# Side-chain swaps in a nanobody against a Clostridium helix-turn-helix regulator

The surface this nanobody covers is mostly helical, a strip of leucine, isoleucine, valine and methionine interspersed with acidic side chains. It belongs to a helix-turn-helix transcriptional regulator from Clostridium.

Target sequence: MLLGEKLLDLRKKEGLSQEDVADKLGVSRQTVSKWETGQTVPELAKVKLLSQLYNISYDYLIVEVILVEMLQALK

Starting nanobody: EVQLVESGGGLVQPGRSLTLSCAASGFTISTWVMGWYRQAPGKQRELVAAIYGDVSRYADSVKGRFTISRDNAKNSIYLQMNSLRPEDTALYYCAAYDLRTLKAYWGQGTQVTVSS

Predicted structure:
């Protein structure tokens, strides 16, 4: 499952709208949408907030985010 | 400064096992995301396994056969590869990601060839 799809599933599991997440994290709804469609990856400061908001392990979410970053950093 | 040196690759028959090692220097692995990636000829580099804290993540194709581990005292990670298949043939890379600088580091790779 791609990271964006996982973030969307987690948000829906918590019963939150994209606007709800955006308000709680201090970002735009468009930013949340871009994370969920895979256009952008959440920065690490937001990963901690997302883990708290979605009631999931920070270490788990860090690994998921970093796997995307590492594929982009080939060389 | 940062160096990752893989070892343990080789030619093995299908169904056999190998253990890959990655010795890290220039940083302490316990606070970084560490992993193994592989690349077969003509294919994109793909995740094999990653480890951070108490969390390990595996590609679906290797679950139940491969195990990543970490030895902080030796500043090293390992990949135990069991029940090897020809499809596991690839150049295997150790990878490290520094959460402070958001930079990734890669080793030179060690070749694993599974063939009769």
């Amino acid at each position: 499952m791609l990271l964006g799809e996982k973030l969307l599933d987690l948000r829906k599991k918590e019963g939150l709208s994209q606007e709800d997440v955006a308000d709680k994290l201090g970002v735009s709804r468009q930013t949340v949408s871009k994370w969920e469609t895979g256009q952008t990856v959440p920065e690490l400061a937001k990963v901690k907030l997302l883990s708290q908001l979605y009631n999931i392990s920070y270490d788990y979410l860090i690994v998921e985010v970093i796997l995307v970053e590492m594929l982009q950093a080939l060389k | 400064e940062v160096q990752l040196v893989e070892s343990g690759g080789g030619l093995v028959q299908p169904g056999r096992s190998l253990t890959l090692s990655c010795a890290a220097s220039g940083f302490t692995i316990s606070t970084w995301v560490m992993g193994w990636y592989r690349q077969a000829p003509g294919k994109q580099r793909e995740l094999v396994a990653a480890i951070y804290g108490d969390v390990s993540r595996y590609a679906d194709s290797v679950k139940g056969r491969f195990t990543i581990s970490r030895d902080n005292a030796k500043n090293s990670i390992y990949l135990q590869m069991n029940s090897l298949r020809p499809e596991d043939t690839a150049l295997y890379y150790c990878a490290a990601y520094d959460l402070r600088t958001l930079k990734a580091y890669w080793g030179q790779g060690t070749q694993v060839t599974v063939s009769s």

All structures and binding effects here are computed, and none is measured. Numbering runs sequentially along each chain, not by an antibody scheme.

At the start, the binder's CDR2 loop lies along the target from D59 to L67, while CDR3 reaches target L44, I62, I66, E69 and M70. CDR1 and the framework add hydrophobic contacts. Each variant is built on and compared with the baseline, the best design so far.

## L102M

What happens when methionine replaces this CDR3 leucine? Predicted affinity increases, and L102M enters the baseline. Both side chains rest against target L44. The unbranched, more flexible methionine may settle onto that hydrophobic surface more easily.

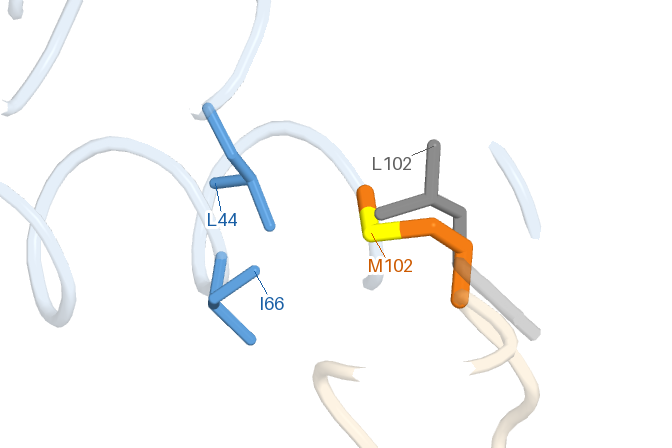
L102M beside target L44 and I66, with the old side chain gray, the new one orange and target residues blue. Only one of the repeated predictions is pictured each time, with dashes for its possible hydrogen bonds; the text counts only contacts that most of the models share.

## Y52F

How does this CDR2 ring fare without its hydroxyl? The variant is predicted to bind better and becomes the baseline. The ring keeps target D59 and I62 but leaves V63. Binder D54 gains a backbone hydrogen bond to target D59, and binder A104 meets target M70, suggesting a small, favorable shift in seating.

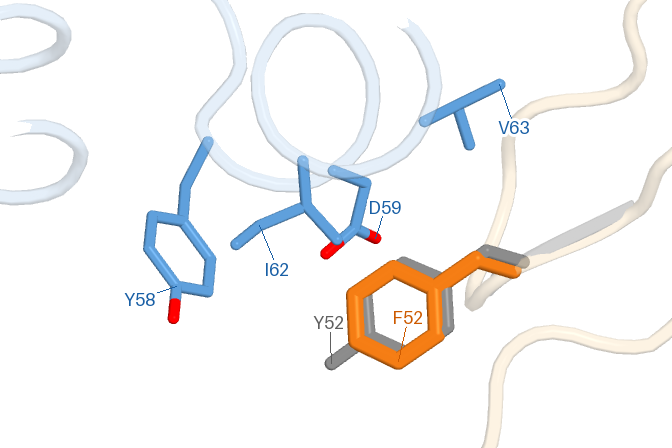
Y52F with target Y58, D59, I62 and V63.

## G53R

What does arginine do in place of this CDR2 glycine? It is predicted to diminish binding, so glycine stays. G53 only grazes target D59, whereas arginine forms a salt bridge with it. However, binder D54 loses its backbone hydrogen bond to D59, and binder Y97 loses target E69. The loop may need glycine's conformational freedom.

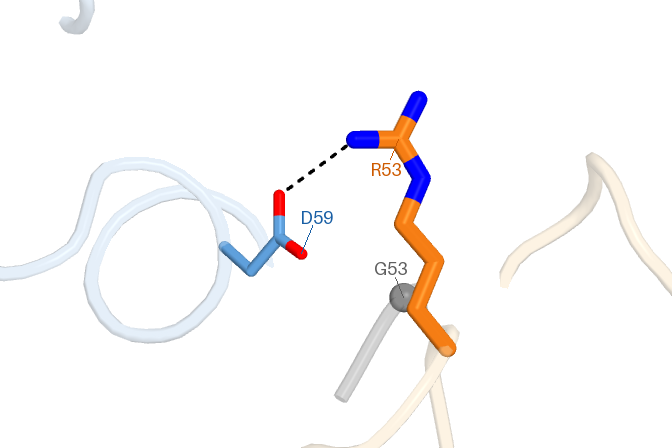
G53R with target D59.

## A104Y

How does tyrosine compare with this CDR3 alanine? Predicted affinity decreases sharply. Tyrosine keeps target M70, adds A73 and hydrogen-bonds to the E69 backbone. Yet binder Y97 and M102 lose target E69, and the binder's D54 hydrogen bond disappears, so the large ring probably displaces its neighbors.

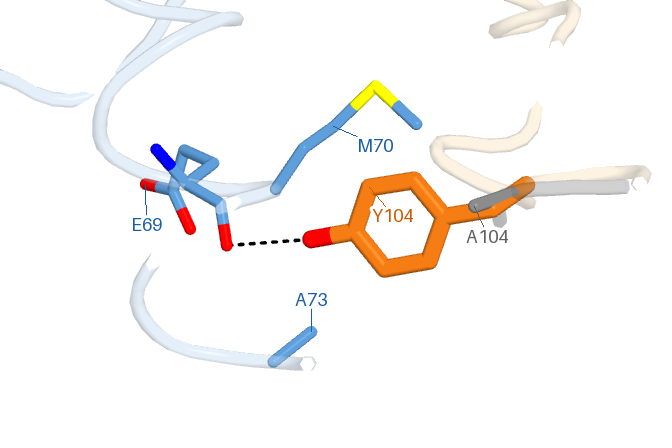
A104Y with target E69, M70 and A73.

## R57G+A104I

What comes of pairing glycine in CDR2 with isoleucine in CDR3? The pair is predicted to be very damaging. In the baseline, binder R57 lies against target V63 and L67 and forms a salt bridge with E64, while binder A104 touches target M70. The variant cannot be placed reliably, and neither swap can be blamed alone.

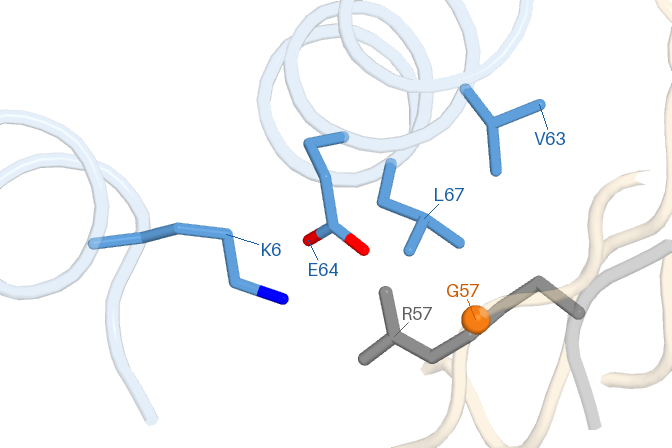
R57G with target K6, V63, E64 and L67.

## R57N+L99W

What about asparagine in CDR2 with tryptophan in CDR3? This variant is predicted to bind far worse, and its position on the target is uncertain. It gives up the arginine's charge and enlarges binder L99, which sits among target L44, I62 and I66. Crowding there is possible but unproven.

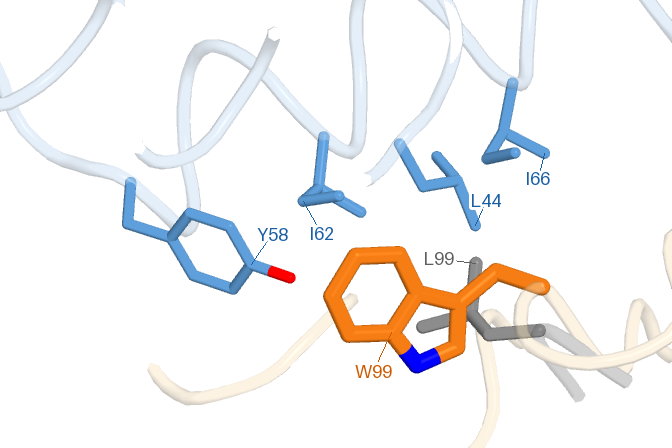
L99W, laid onto the earlier design's pose, with target L44, Y58, I62 and I66.

## R57N

What does the asparagine do alone? It is predicted to be very harmful, with no dependable binding geometry. Removing the charge near target K6 apparently cannot repay the lost salt bridge to E64. This swap could account for the previous result, leaving the effect of L99W unknown.

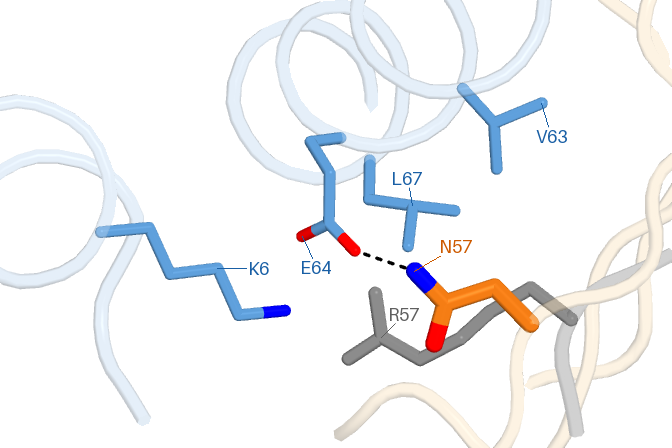
R57N with target K6, V63, E64 and L67.

## V55R

How does arginine fare in place of this CDR2 valine? Predicted affinity decreases steeply. Valine nestles against target D59, Y60 and V63, while the variant has no trustworthy placement. Despite the nearby acid, this spot seems to suit a compact nonpolar side chain.

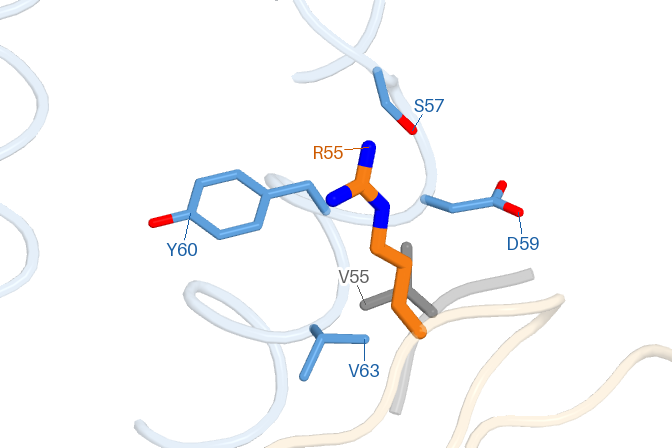
V55R with target S57, D59, Y60 and V63.

## Y97F+A104P

What follows when CDR3 loses a hydroxyl and gains a proline? Together the swaps are predicted to boost binding, and both join the baseline. The ring still contacts target I66, E69 and M70, and proline, like alanine, touches M70. Binder M102 gains target I66, and binder R57 is no longer near target K6. Proline may steady the loop and phenylalanine may suit the hydrophobic surroundings, but their contributions are not separated.

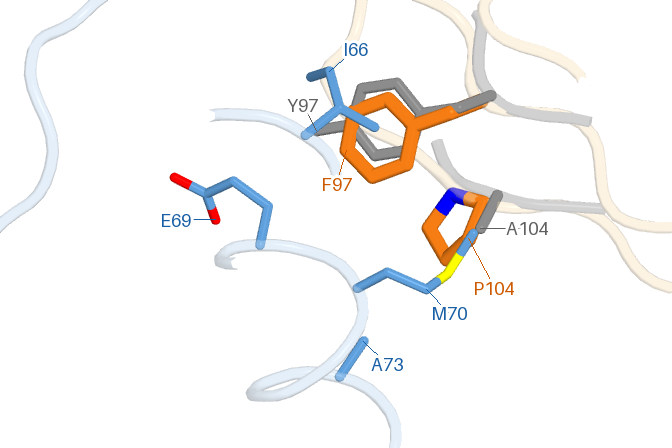
Y97F+A104P with target I66, E69, M70 and A73.

## V33L+R57N

What if a larger CDR1 side chain accompanies the CDR2 asparagine? The variant is predicted to bind much worse. Binder V33 ordinarily touches target I66, but no reliable complex shows where leucine goes. Losing the arginine's salt bridge to target E64 may be explanation enough.

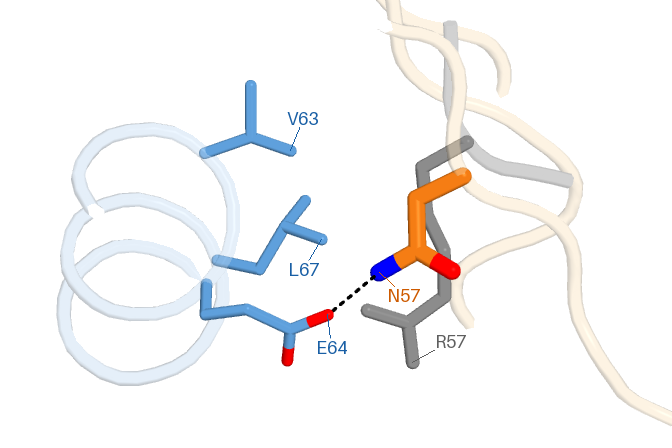
R57N with target V63, E64 and L67.

## P104Y

How does tyrosine compare with the CDR3 proline? It is predicted to diminish binding greatly. Tyrosine holds target M70 and adds A73, but binder F97 loses target E69 and binder D54 loses its hydrogen bond. The resemblance to A104Y suggests that bulk here disturbs the wider interface.

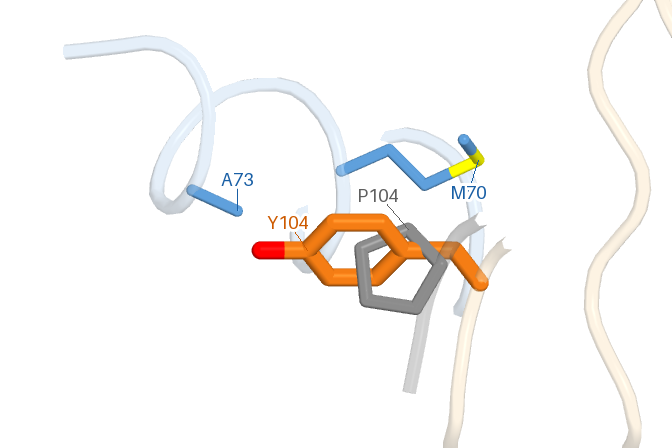
P104Y with target M70 and A73.

## D54N

What does neutralizing this CDR2 aspartate do? The swap is predicted to be tolerated, with affinity about unchanged, and the baseline keeps D54. Asparagine removes a negative charge near target D59 and preserves the backbone hydrogen bond to it, so that repulsion probably costs little.

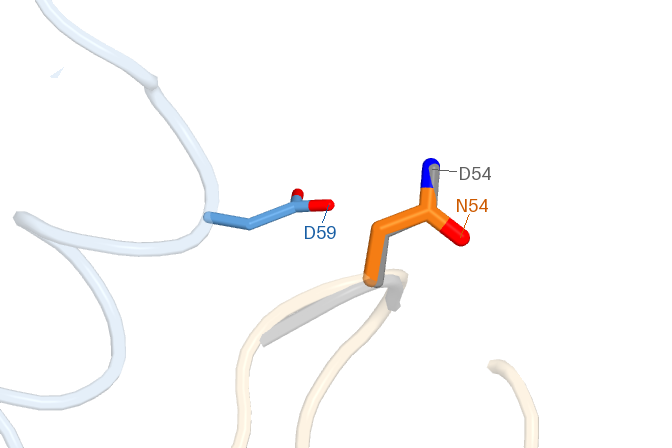
D54N with target D59.

## V55Q+R57Y

How do glutamine and tyrosine fare together in CDR2? They are predicted to be highly damaging. Glutamine keeps target D59 and Y60, and tyrosine keeps L67, but both lose V63 and the E64 salt bridge is gone. Binder P104 and W106 also leave target M70, and the binder's D54 hydrogen bond breaks, suggesting widespread loosening.

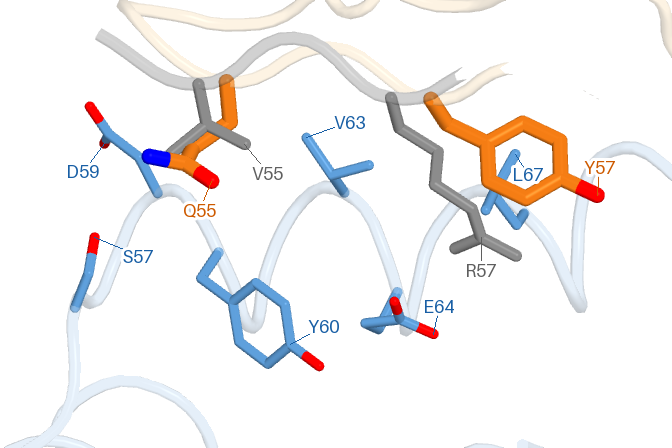
V55Q+R57Y with target S57, D59, Y60, V63, E64 and L67.

## D54Y+F97W

What do larger, aromatic side chains in CDR2 and CDR3 bring? Predicted affinity decreases. Tyrosine preserves the backbone hydrogen bond to target D59, tryptophan retains target I66, E69 and M70, and binder F52 gains target Y58. These contacts do not explain the decline.

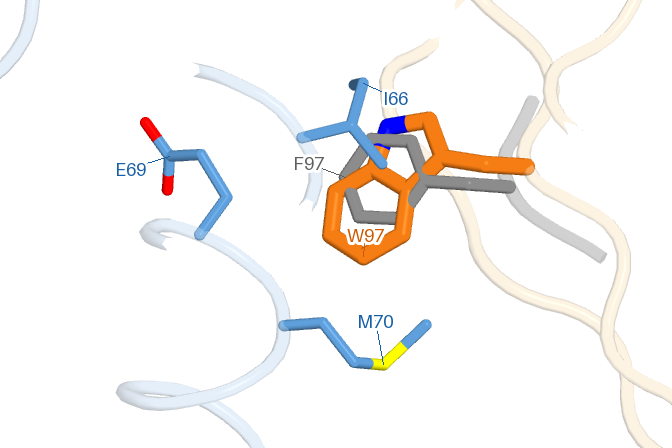
F97W with target I66, E69 and M70.

## R57N

How does this CDR2 swap behave on the present baseline? It is again predicted to be very harmful. This time asparagine is modelled against target V63 and L67, with a hydrogen bond to E64 replacing the salt bridge. Since the partners are the same, arginine's charge is probably what matters.

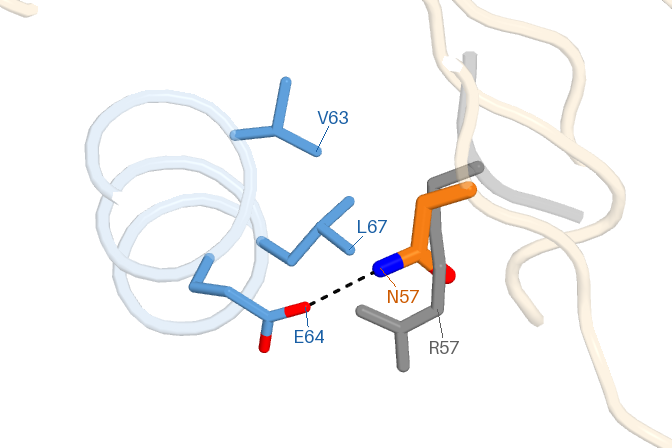
R57N with target V63, E64 and L67.

## K103Q

What changes when this CDR3 lysine becomes glutamine? The swap is predicted to be harmless but brings no clear gain, so lysine stays. Neither side chain makes lasting contact with the target, which likely explains the indifference.

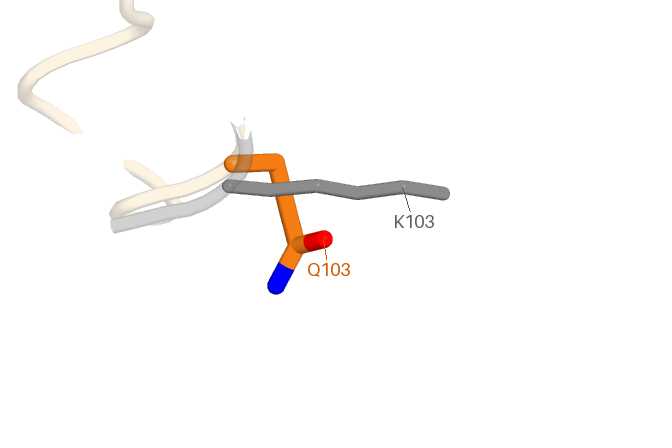
K103Q, with no target residue near enough to draw.

## R57Y+F97Y

What results from tyrosines at these CDR2 and CDR3 positions? The variant is predicted to bind far worse. Binder Y57 keeps target V63 and L67 but has no salt bridge to E64, while binder Y97 keeps phenylalanine's partners. The missing charge is the likelier cause, though the added hydroxyl at 97 may contribute.

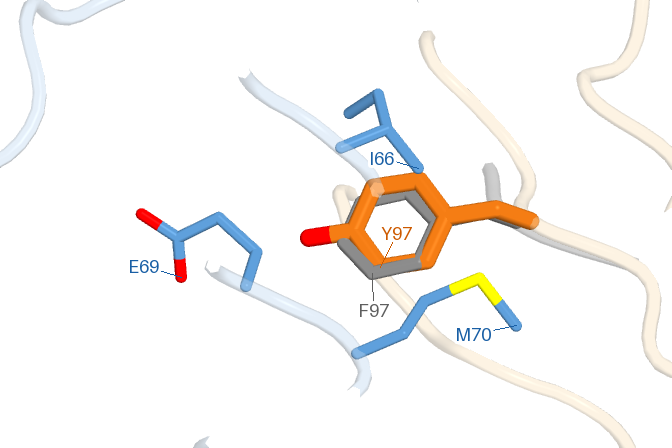
F97Y with target I66, E69 and M70.

## F52E

How does glutamate serve in place of the CDR2 ring? Predicted affinity decreases greatly, and no convincing bound arrangement emerges. Phenylalanine lies against target D59 and I62, so glutamate would plausibly repel the first and cover the second poorly.

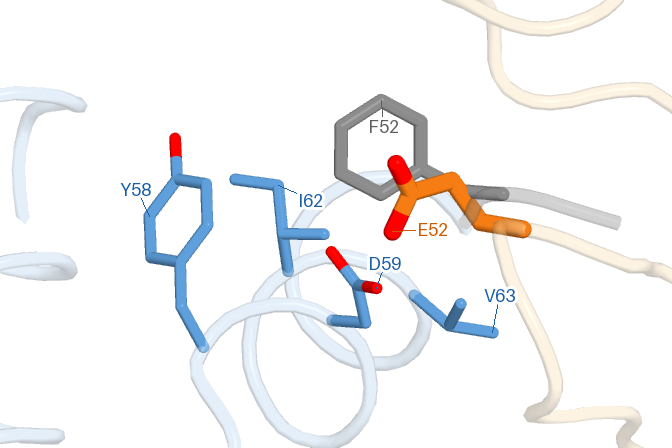
F52E with target Y58, D59, I62 and V63.

## Y52F+Y97F+L102M+A104P

The best design overall carries these four swaps. It is predicted to bind far better than the start, and its interface is modelled with confidence.

Final nanobody: EVQLVESGGGLVQPGRSLTLSCAASGFTISTWVMGWYRQAPGKQRELVAAIFGDVSRYADSVKGRFTISRDNAKNSIYLQMNSLRPEDTALYYCAAFDLRTMKPYWGQGTQVTVSS

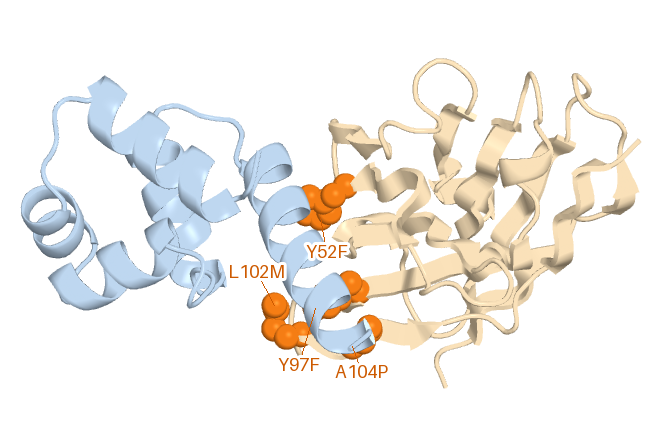
The final complex, with the target pale blue, the binder pale orange and side chains that differ from the start as orange spheres.

## What this target wants from a binder

In CDR2, the predictions favor arginine at binder position 57, lying across target V63 and L67 and pairing with E64. Every variant that replaces it is predicted to bind far worse. They also favor phenylalanine at 52, glycine at 53 and compact valine at 55. Position 54 makes a backbone hydrogen bond and accepts aspartate or asparagine.

In CDR3, they favor nonpolar side chains over target L44, I66 and M70: methionine at binder 102, and phenylalanine at 97 together with proline at 104. Position 103 takes lysine or glutamine. Binder V33 and L99 and framework Y37, R45, L47 and W106 complete the modelled interface, though none is varied alone.

The predictions argue against a neutral residue at binder 57, glutamate at 52, arginine at 53 or 55, and tyrosine at 104. They favor preserving the fit of the whole interface over adding a salt bridge or hydrogen bond that costs contacts elsewhere.